Designing an antibody against a bacterial NIPSNAP family protein

This site on a bacterial NIPSNAP family protein mixes acidic, basic and nonpolar side chains across helices, strands and loops. A binder must repay the cost of displacing water from those charges while fitting an uneven surface. All structures and binding effects here are model predictions, not experimental findings.

Target: MVRCRAAQHAARQRESPPGGEHTMIYELRIYDAEPGKLSGLNRRFNDHTMNLFARYGIKVVGFWENVDSEDGQLIYICEFADQDAMDVAWDAFRADPDWQAAKAASERDGELVANITSIVMTTTPYAPDQ

Starting antibody Fv: VH: QVQLVQSGAEVKKPGASVKVSCKGSGYNSTNEKMHWVRQAPGQRLEWIGEIKMSSGKAKYNQKFKGRVTLTVDISASTAYMELSSLRSEDTAVYYCAREDLELPWTIWGQGTLVTVSS VL: DVVMTQSPLSLPVTPGEPASISCRSSQSLVNENGSNLLNWYLQKPGQSPQLLIYGASFRASGVPDRFSGSGSGTDFTLKISRVEAEDVGVYYCMQTLPGPRTFGQGTKVEIK

Backbone model:
């Protein structure tokens, strides 16, 4: 995957110790939008969700849309130190009153998301620079 | 869109075991938790336990200590609740309920009646 | 365990009239972020419970605005401003604190 932003020039973060151990985990998230709801979903991410992710240390590697989906798919990858960090971050996000308010407000006229797929992943040894 | 479909009603004798399945339709998150509750006739809804779908790590209500086992088959998007050493007091409707990253307990299964009678 | 207490347990209503259901918890349901960890559900006859209200006051998607939730800490209220025939069923409050989930006894709403 090629990053199109200046993220590849961002300051290198202190990595976990190198070795035969996987030190970071990643989560692929696929949001299937309800018919006609992809633009609202993108607005909620832009206006609310990204700030809340920053609040809880949920680091997004990138966001994409599926070019071939009929109703739209928003796809993103998060990075976490380990499973415990992931669980703590999502638990805190889910309980956040600003999140709950944003979700309720944006979904007054129906849900934005028909389904969420989440896949927890580790890096393969042949992956490009992380 | 997402639904939870449970296995059908069961009639069991005291001392037997029952295994109730709860299958999610559509793709499921590996970070979801599945909860199990029951309601005996005239009684409150009672939490049995929860299981993390990705890891199979479960937590149990101590009231059921040693008699309940929660499991998952991730590839089939299915959670299972097995209750052993059944008693007449275990007669109840058993529900699964999903907790995902957006909100807890958004979707419930239709319920499975388990009747324990001699 | 957190004890949840609903009142009334039975609530016969005339269509078009308001209804109000109380839920009280044995301990505060407010987390450090200020959310009230309290959900309301409706179980219509022969159906699964369906989420009405989360976080004490936020309506779930598709829930009519005649339903409203309020309260904080230990005292919570679900109101139906104008009861319709489709609103009959059993209403439950549930606390969502970490650990064992617990429920109120249920409030049966029926048309008189």
């Amino acid at each position: 995957m090629v990053r199109c932003r200046a993220a590849q020039h961002a300051a290198r973060q202190r990595e976990s110790p190198p070795g035969g151990e996987h030190t970071m985990i990643y989560e692929l998230r696929i949001y299937d939008a309800e018919p006609g709801k992809l633009s609202g979903l993108n607005r909620r991410f832009n206006d609310h969700t990204m700030n809340l992710f920053a609040r809880y240390g949920i680091k997004v590697v990138g966001f994409w849309e599926n070019v071939d989906s009929e109703d739209g798919q928003l796809i993103y990858i998060c990075e976490f130190a380990d499973q415990d960090a992931m669980d703590v971050a999502w638990d805190a996000f889910r309980a956040d009153p600003d999140w709950q308010a944003a979700k309720a407000a944006s979904e007054r006229d129906g849900e934005l998301v028909a389904n969420i797929t989440s896949i927890v992943m580790t890096t393969t040894p042949y992956a490009p620079d992380q | 869109q997402v639904q939870l479909v449970q296995s059908g009603a069961e009639v069991k004798k005291p001392g037997a075991s029952v295994k109730v399945s709860c299958k999610g339709s559509g793709y499921n998150s590996t970070n979801e938790k599945m909860h199990w509750v029951r309601q005996a006739p005239g009684q409150r809804l009672e939490w049995i336990g929860e299981i993390k779908m990705s890891s199979g790590k479960a937590k149990y209500n101590q009231k059921f200590k040693g008699r309940v086992t929660l499991t998952v088959d991730i590839s089939a998007s299915t959670a299972y609740m097995e209750l052993s050493s059944l008693r007449s007091e275990d007669t109840a409707v058993y529900y699964c309920a999903r907790e995902d990253l957006e909100l807890p307990w958004t979707i419930w299964g239709q319920g499975t009646l388990v009747t324990v009678s001699s | 365990d957190v004890v949840m207490t609903q009142s009334p347990l039975s609530l016969p209503v005339t269509p078009g009239e308001p209804a109000s259901i109380s839920c009280r918890s044995s301990q505060s349901l407010v987390n450090e972020n200020g959310s009230n960890l309290l959900n309301w559900y409706l179980q219509k006859p022969g159906q699964s419970p369906q989420l009405l209200i989360y976080g004490a006051s936020f309506r779930a998607s598709g829930v009519p605005d005649r339903f409203s939730g309020s309260g904080s800490g230990t005292d919570f209220t679900l109101k139906i401003s104008r009861v319709e025939a489709e609103d009959v069923g059993v209403y439950y409050c549930m606390q969502t604190l970490p650990g064992p989930r617990t429920f109120g006894q249920g409030t049966k709403v029926e048309i008189k």

Numbering is sequential along each chain. Binder residues are marked heavy or light, and unmarked residues are the target's. Each mutant is made from, and compared with, the best design so far, called the template.

1. Does heavy S54R with light N33R/A60K make a better binder in the model? Light N33 (CDR-L1) hydrogen-bonds to Y56 and touches P97, while the other two lack steady contacts. Yes, it is predicted to be far better, and becomes the template. Heavy R54 (CDR-H2) hydrogen-bonds to Q83 and meets V120, and light K60 (CDR-L2) forms a salt bridge with E111. These gains may outweigh placing light R33 against the like-charged R55.

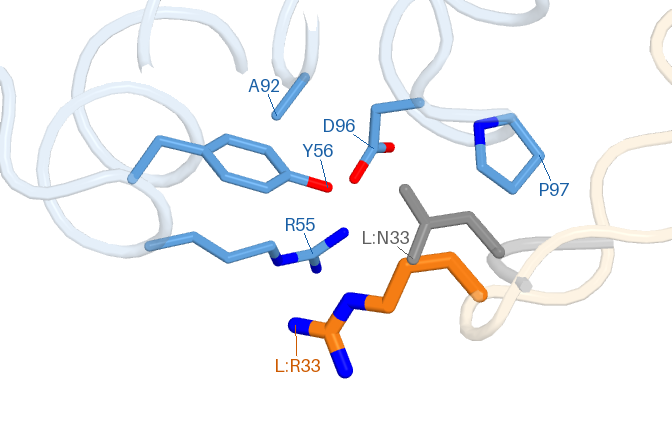
Light N33R near R55, Y56 and P97, with the old side chain gray, the new orange and target residues blue. The close-ups each come from a single predicted structure, whose polar contacts are dashed; only those that persist from model to model count as bonds in the text.

2. What is expected of heavy N31G/K52N with light R33N? Heavy N31 (CDR-H1) hydrogen-bonds to E27 and Q83, heavy K52 (CDR-H2) pairs with D87, and light R33 rests against R55 and P97. Binding is predicted to weaken. Light N33 regains Y56, but heavy G31 holds nothing and heavy N52 offers D87 only a hydrogen bond, probably a net loss of polar attraction.

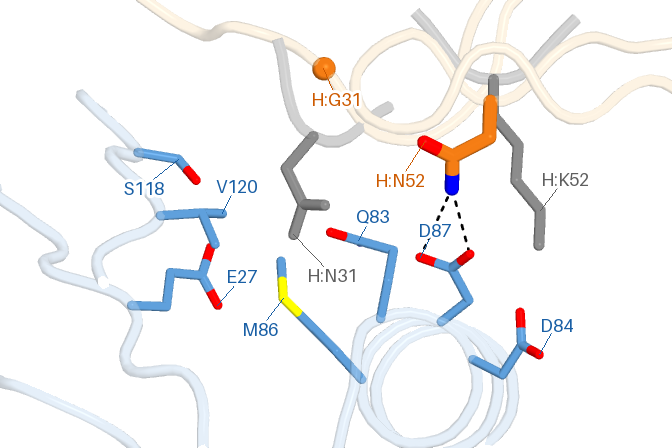
Heavy N31G/K52N near E27, Q83 and D87.

3. Is heavy N31Y with light Y54G worth pursuing? Heavy N31 bonds to E27 and Q83, while light Y54 (framework) lies against Q100 and hydrogen-bonds to the A104 backbone. No, modelled binding is worse. Heavy Y31 leans on M86 and light G54 only grazes Q100, apparently poor compensation for the lost hydrogen bonds.

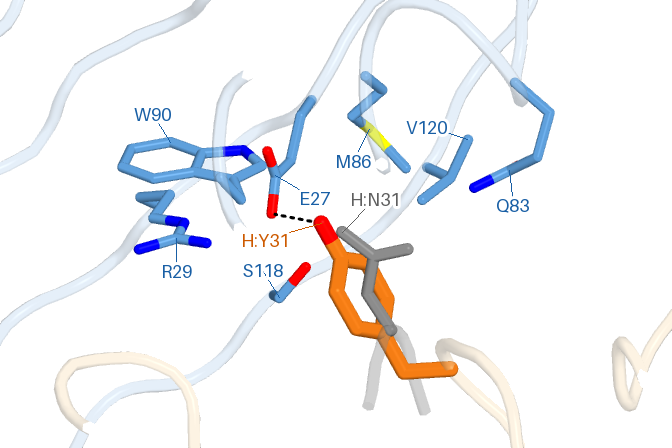
Heavy N31Y near E27, Q83 and M86.

4. Is heavy G26Y/E99Y/D100Q predicted to bind less well? Heavy G26 (CDR-H1) grazes N115, and in CDR-H3, heavy E99 pairs with R94 while heavy D100 makes a backbone hydrogen bond with it. Yes, its computed binding is weaker. Of the new residues, only heavy Y99 holds the target, at R94. Heavy E102 also loses its R44 salt bridge, suggesting a disturbed loop.

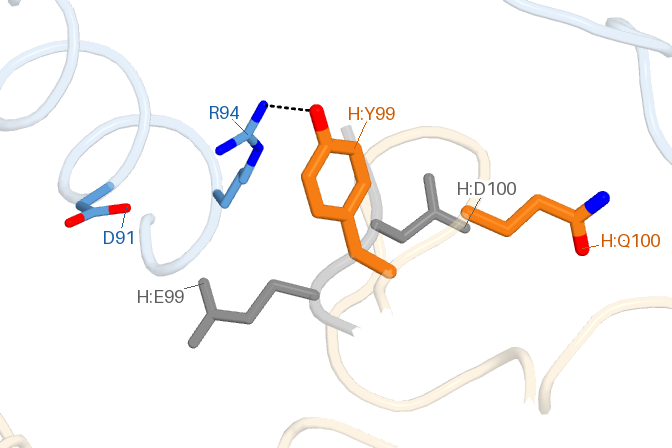
Heavy E99Y/D100Q near D91 and R94.

5. Would heavy L103T with light F58L weaken modelled binding? Heavy L103 (CDR-H3) lies along K103, and light F58 (CDR-L2) covers Q100, A101 and A104. Yes, predicted binding falls sharply. Heavy T103 scarcely reaches K103 and light L58 misses A101, so the smaller side chains probably cover this helix too thinly.

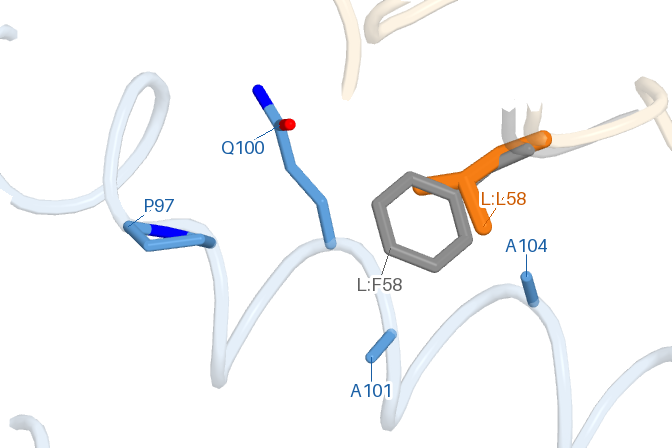
Light F58L near Q100, A101 and A104.

6. Is heavy N31L/D100W with light F58Q an improvement? Heavy N31 engages E27 and Q83, heavy D100 bonds to R94, and light F58 covers the helix around A101. No, the mutant is computed to bind far worse. No reliable arrangement of the complex emerges, so contacts cannot explain the loss.

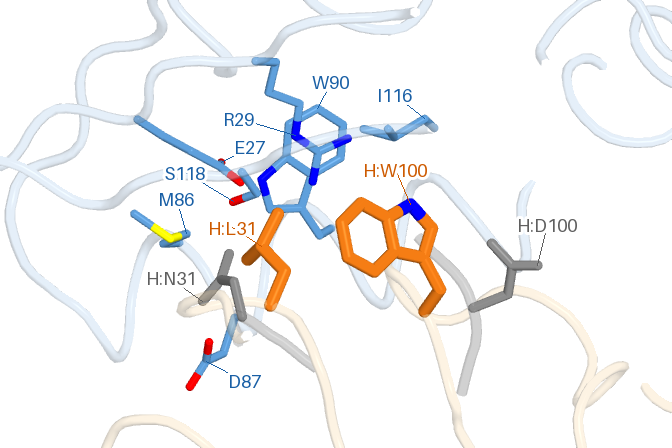
Heavy N31L/D100W laid onto the template's pose, near E27, W90 and I116.

7. How should heavy L101E with light R33Q/Y54E fare? Heavy L101 (CDR-H3) touches R29 and I116, light R33 meets R55 and P97, and light Y54 holds Q100 and A104. Binding is expected to be greatly impaired. Heavy E101 gains an R29 salt bridge and light Q33 bonds to Y56, but light E54 nearly loses contact and heavy E99 no longer pairs with R94. Burying a charge beside W90 and F93 may also be costly.

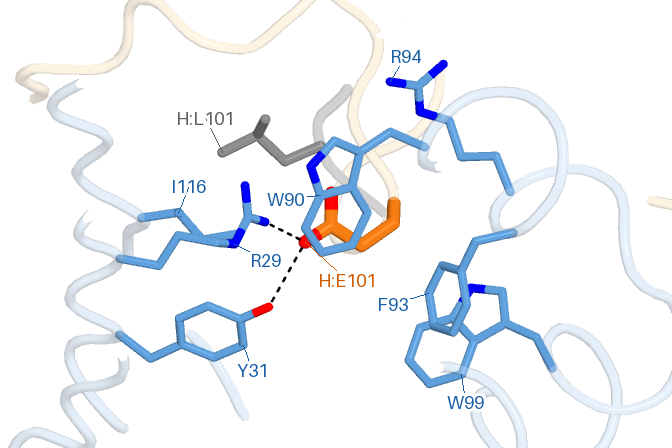
Heavy L101E near R29, Y31, W90 and F93.

8. Is there anything to gain from heavy L103I, where the leucine rests on K103? Not for binding, which is predicted to be about unchanged, so the template stays. Isoleucine keeps that contact, presumably because it is similarly sized and nonpolar.

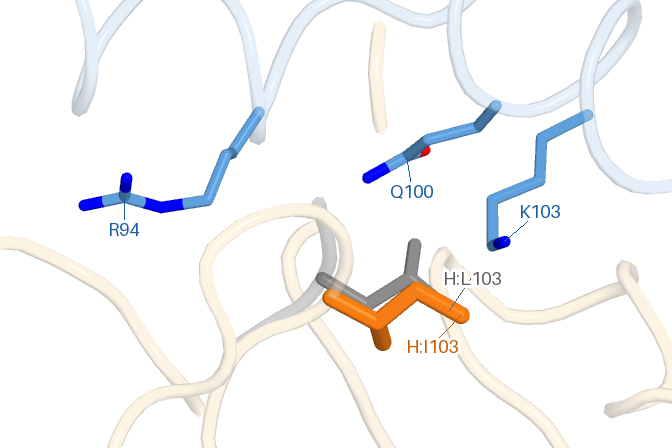
Heavy L103I near R94, Q100 and K103.

9. Is heavy D100Y with light S35D/Y54P expected to bind less well? Heavy D100 bonds to R94, light S35 (CDR-L1) to Q100 and the A95 backbone, and light Y54 to the A104 backbone. Yes, predicted binding is far weaker. The model cannot place this mutant with confidence, leaving the cause open.

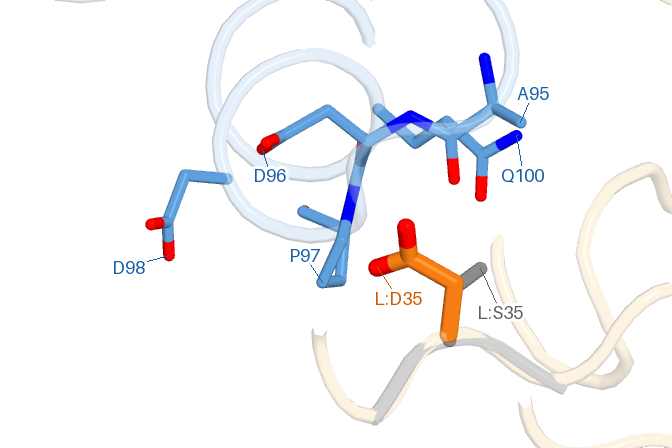
Light S35D laid onto the template's pose, near A95, D96 and D98.

10. Would heavy D100G, at a residue making a backbone hydrogen bond with R94, weaken computed binding? No, it is predicted to bind better, and becomes the template. Glycine only brushes R94, so new contacts do not explain the gain. Removing the side chain may ease crowding or spare the cost of shielding a charge from water.

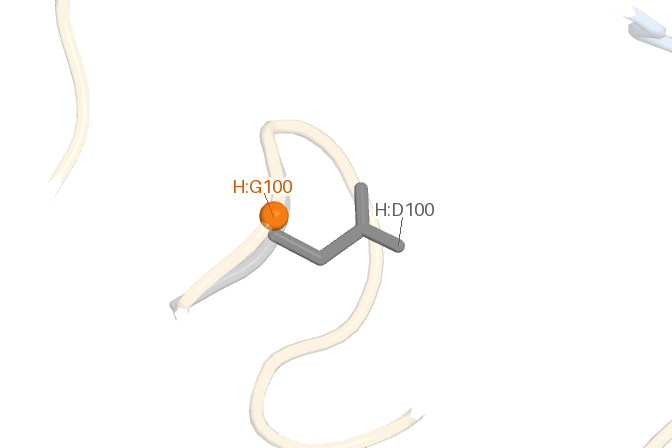
Heavy D100G, with no target residue close enough to draw.

11. Is heavy L103W, replacing the leucine against K103, expected to make a better binder? No, the model rates it poorer. Tryptophan settles against R94 instead, suggesting that its ring is too large for the spot beside K103.

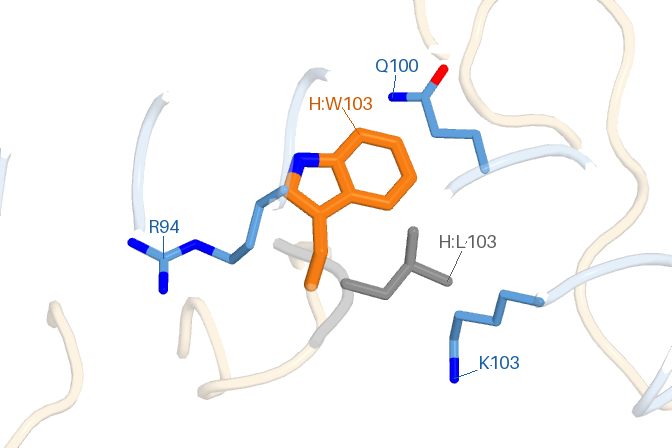
Heavy L103W near R94, Q100 and K103.

12. What is the outlook for light N31V/S35R, where both original CDR-L1 residues hydrogen-bond to the A95 backbone? Predicted binding is severely impaired. There is no dependable structure to inspect, though valine's side chain cannot hydrogen-bond and arginine may crowd the site.

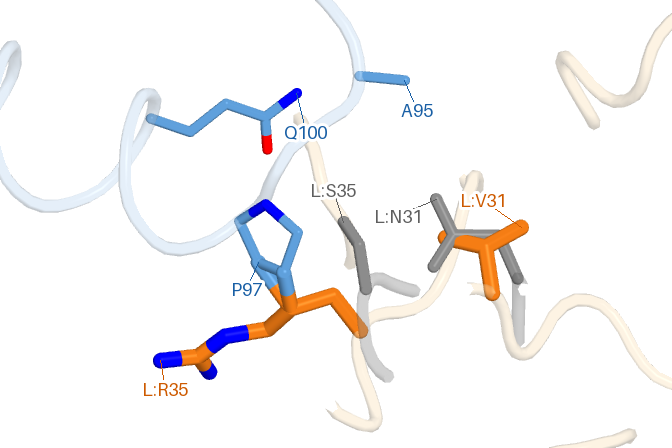
Light N31V/S35R near A95, P97 and Q100.

13. Is heavy E102I worth pursuing? This CDR-H3 glutamate forms salt bridges with R44 and K103 and nestles against W99 and I116. No, computed binding is far worse, with no trustworthy placement. A nonpolar side chain cannot balance those positive charges, which probably accounts for the loss.

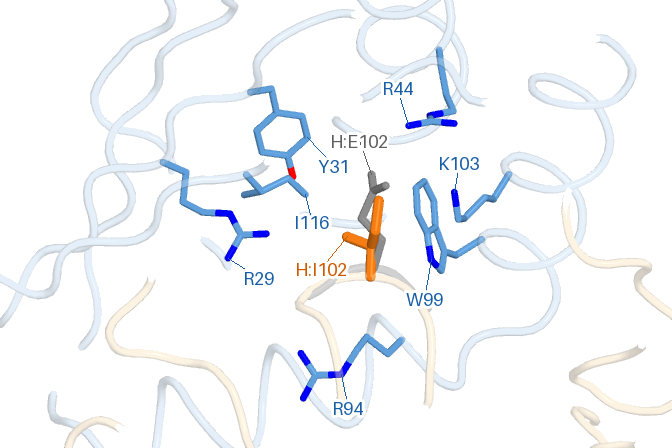
Heavy E102I near R44, W99 and K103.

14. Is light G55Q, at a CDR-L2 glycine that just skims Q100, predicted to bind less well? Yes, modelled binding is much weaker, and no convincing complex emerges. The position may simply lack room for glutamine.

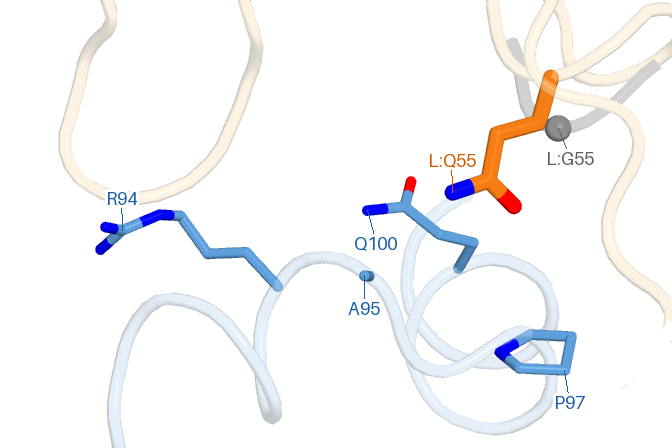
Light G55Q near P97 and Q100.

15. Would heavy G100Y with light Y54W reduce modelled binding? Heavy G100 brushes R94, and light Y54 hydrogen-bonds to the backbone of Q100 and A104. Yes, a large drop is predicted. Heavy Y100 reaches I116 and light W54 bonds to E111, but the antibody shifts and loses salt bridges to D87 and R44. The added bulk may push it out of register.

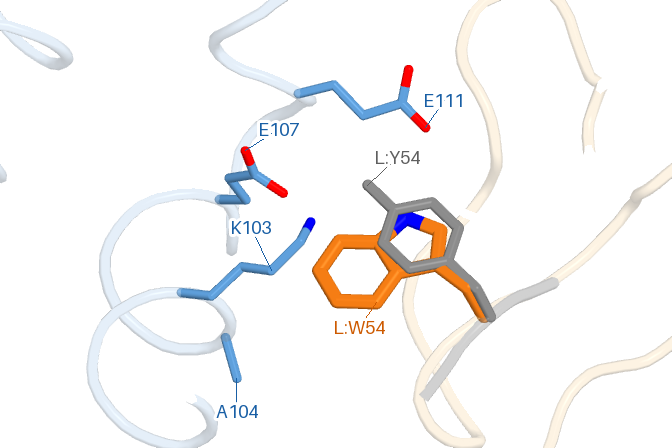
Light Y54W near K103, A104 and E111, with the old binder laid onto the new pose.

16. Is heavy P104Y, replacing the CDR-H3 proline against R94, computed to be a better binder? No, it is predicted to be poorer. Tyrosine keeps R94 and bonds to the D91 backbone, but heavy N28 releases T117 and S118, and heavy N31 releases Q83. The local gain seems to come at CDR-H1's expense.

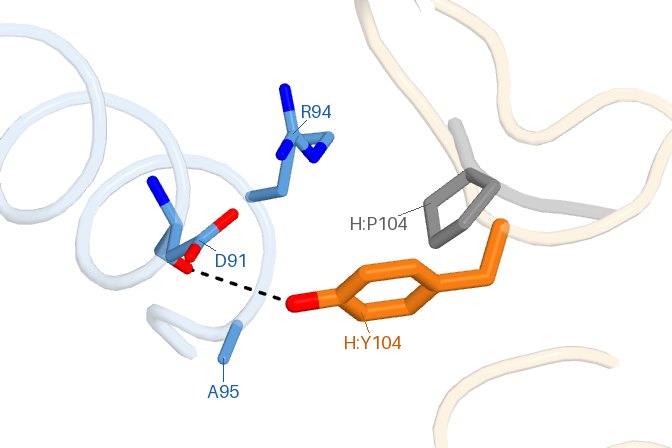
Heavy P104Y near D91, R94 and A95.

17. What is expected of heavy K33R with light S35G? Heavy K33 (CDR-H1) pairs with D91, and light S35 bonds to A95 and Q100. Binding is predicted to improve, and both substitutions are kept. Heavy R33 retains the salt bridge despite nearby R94, light G35 only grazes P97, and heavy N31 gains a hydrogen bond to S118. The fit may be easier, but neither substitution can be credited alone.

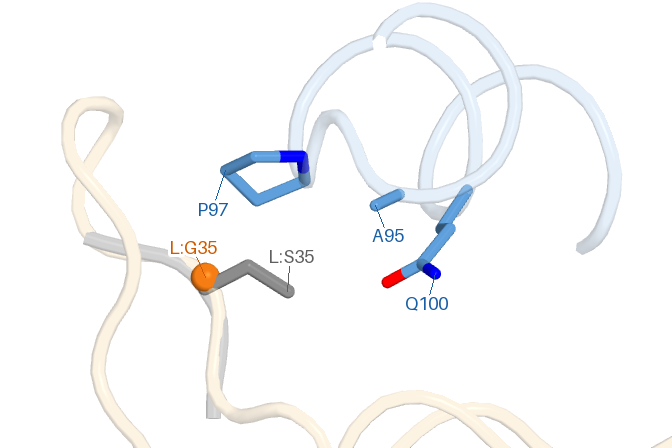
Light S35G near A95, P97 and Q100.

The best design overall carries heavy K33R/S54R/D100G and light N33R/S35G/A60K. It is predicted to bind far better than the start, with a confidently modelled interface.

Final sequence: VH: QVQLVQSGAEVKKPGASVKVSCKGSGYNSTNERMHWVRQAPGQRLEWIGEIKMRSGKAKYNQKFKGRVTLTVDISASTAYMELSSLRSEDTAVYYCAREGLELPWTIWGQGTLVTVSS VL: DVVMTQSPLSLPVTPGEPASISCRSSQSLVNERGGNLLNWYLQKPGQSPQLLIYGASFRKSGVPDRFSGSGSGTDFTLKISRVEAEDVGVYYCMQTLPGPRTFGQGTKVEIK

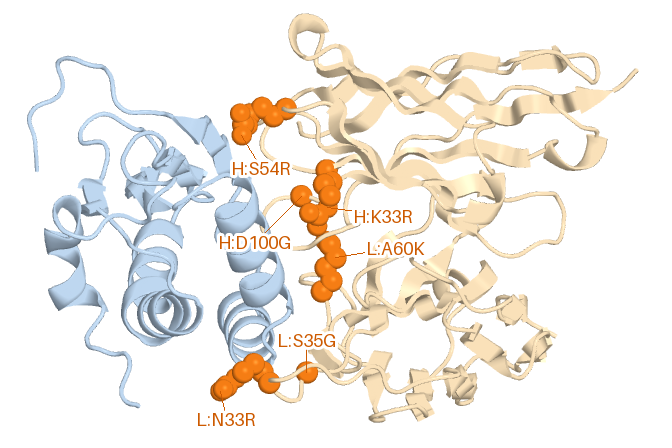
The final complex, with the target pale blue, the binder pale orange and side chains that differ from the start as orange spheres.

What does this target want from a binder? The predictions favor a CDR-H3 with glutamate at heavy 102 to meet R44 and K103, leucine or isoleucine at heavy 103, proline at heavy 104 and glycine at heavy 100. They also favor glycine at light 55. Single substitutions support each of these choices.

Evidence elsewhere comes from combined substitutions and is less certain. It favors polar heavy N31 by E27 and Q83, nonpolar heavy L101 on I116, light Y54 and F58 as aromatic cover from Q100 to A104, and a small residue at light 35. Basic side chains at heavy 33, 52 and 54 and light 60 suit D91, D87, Q83 and E111, respectively. The predictions discourage large rings in CDR-H3, removing the charge at heavy 102, and new contacts that displace established ones.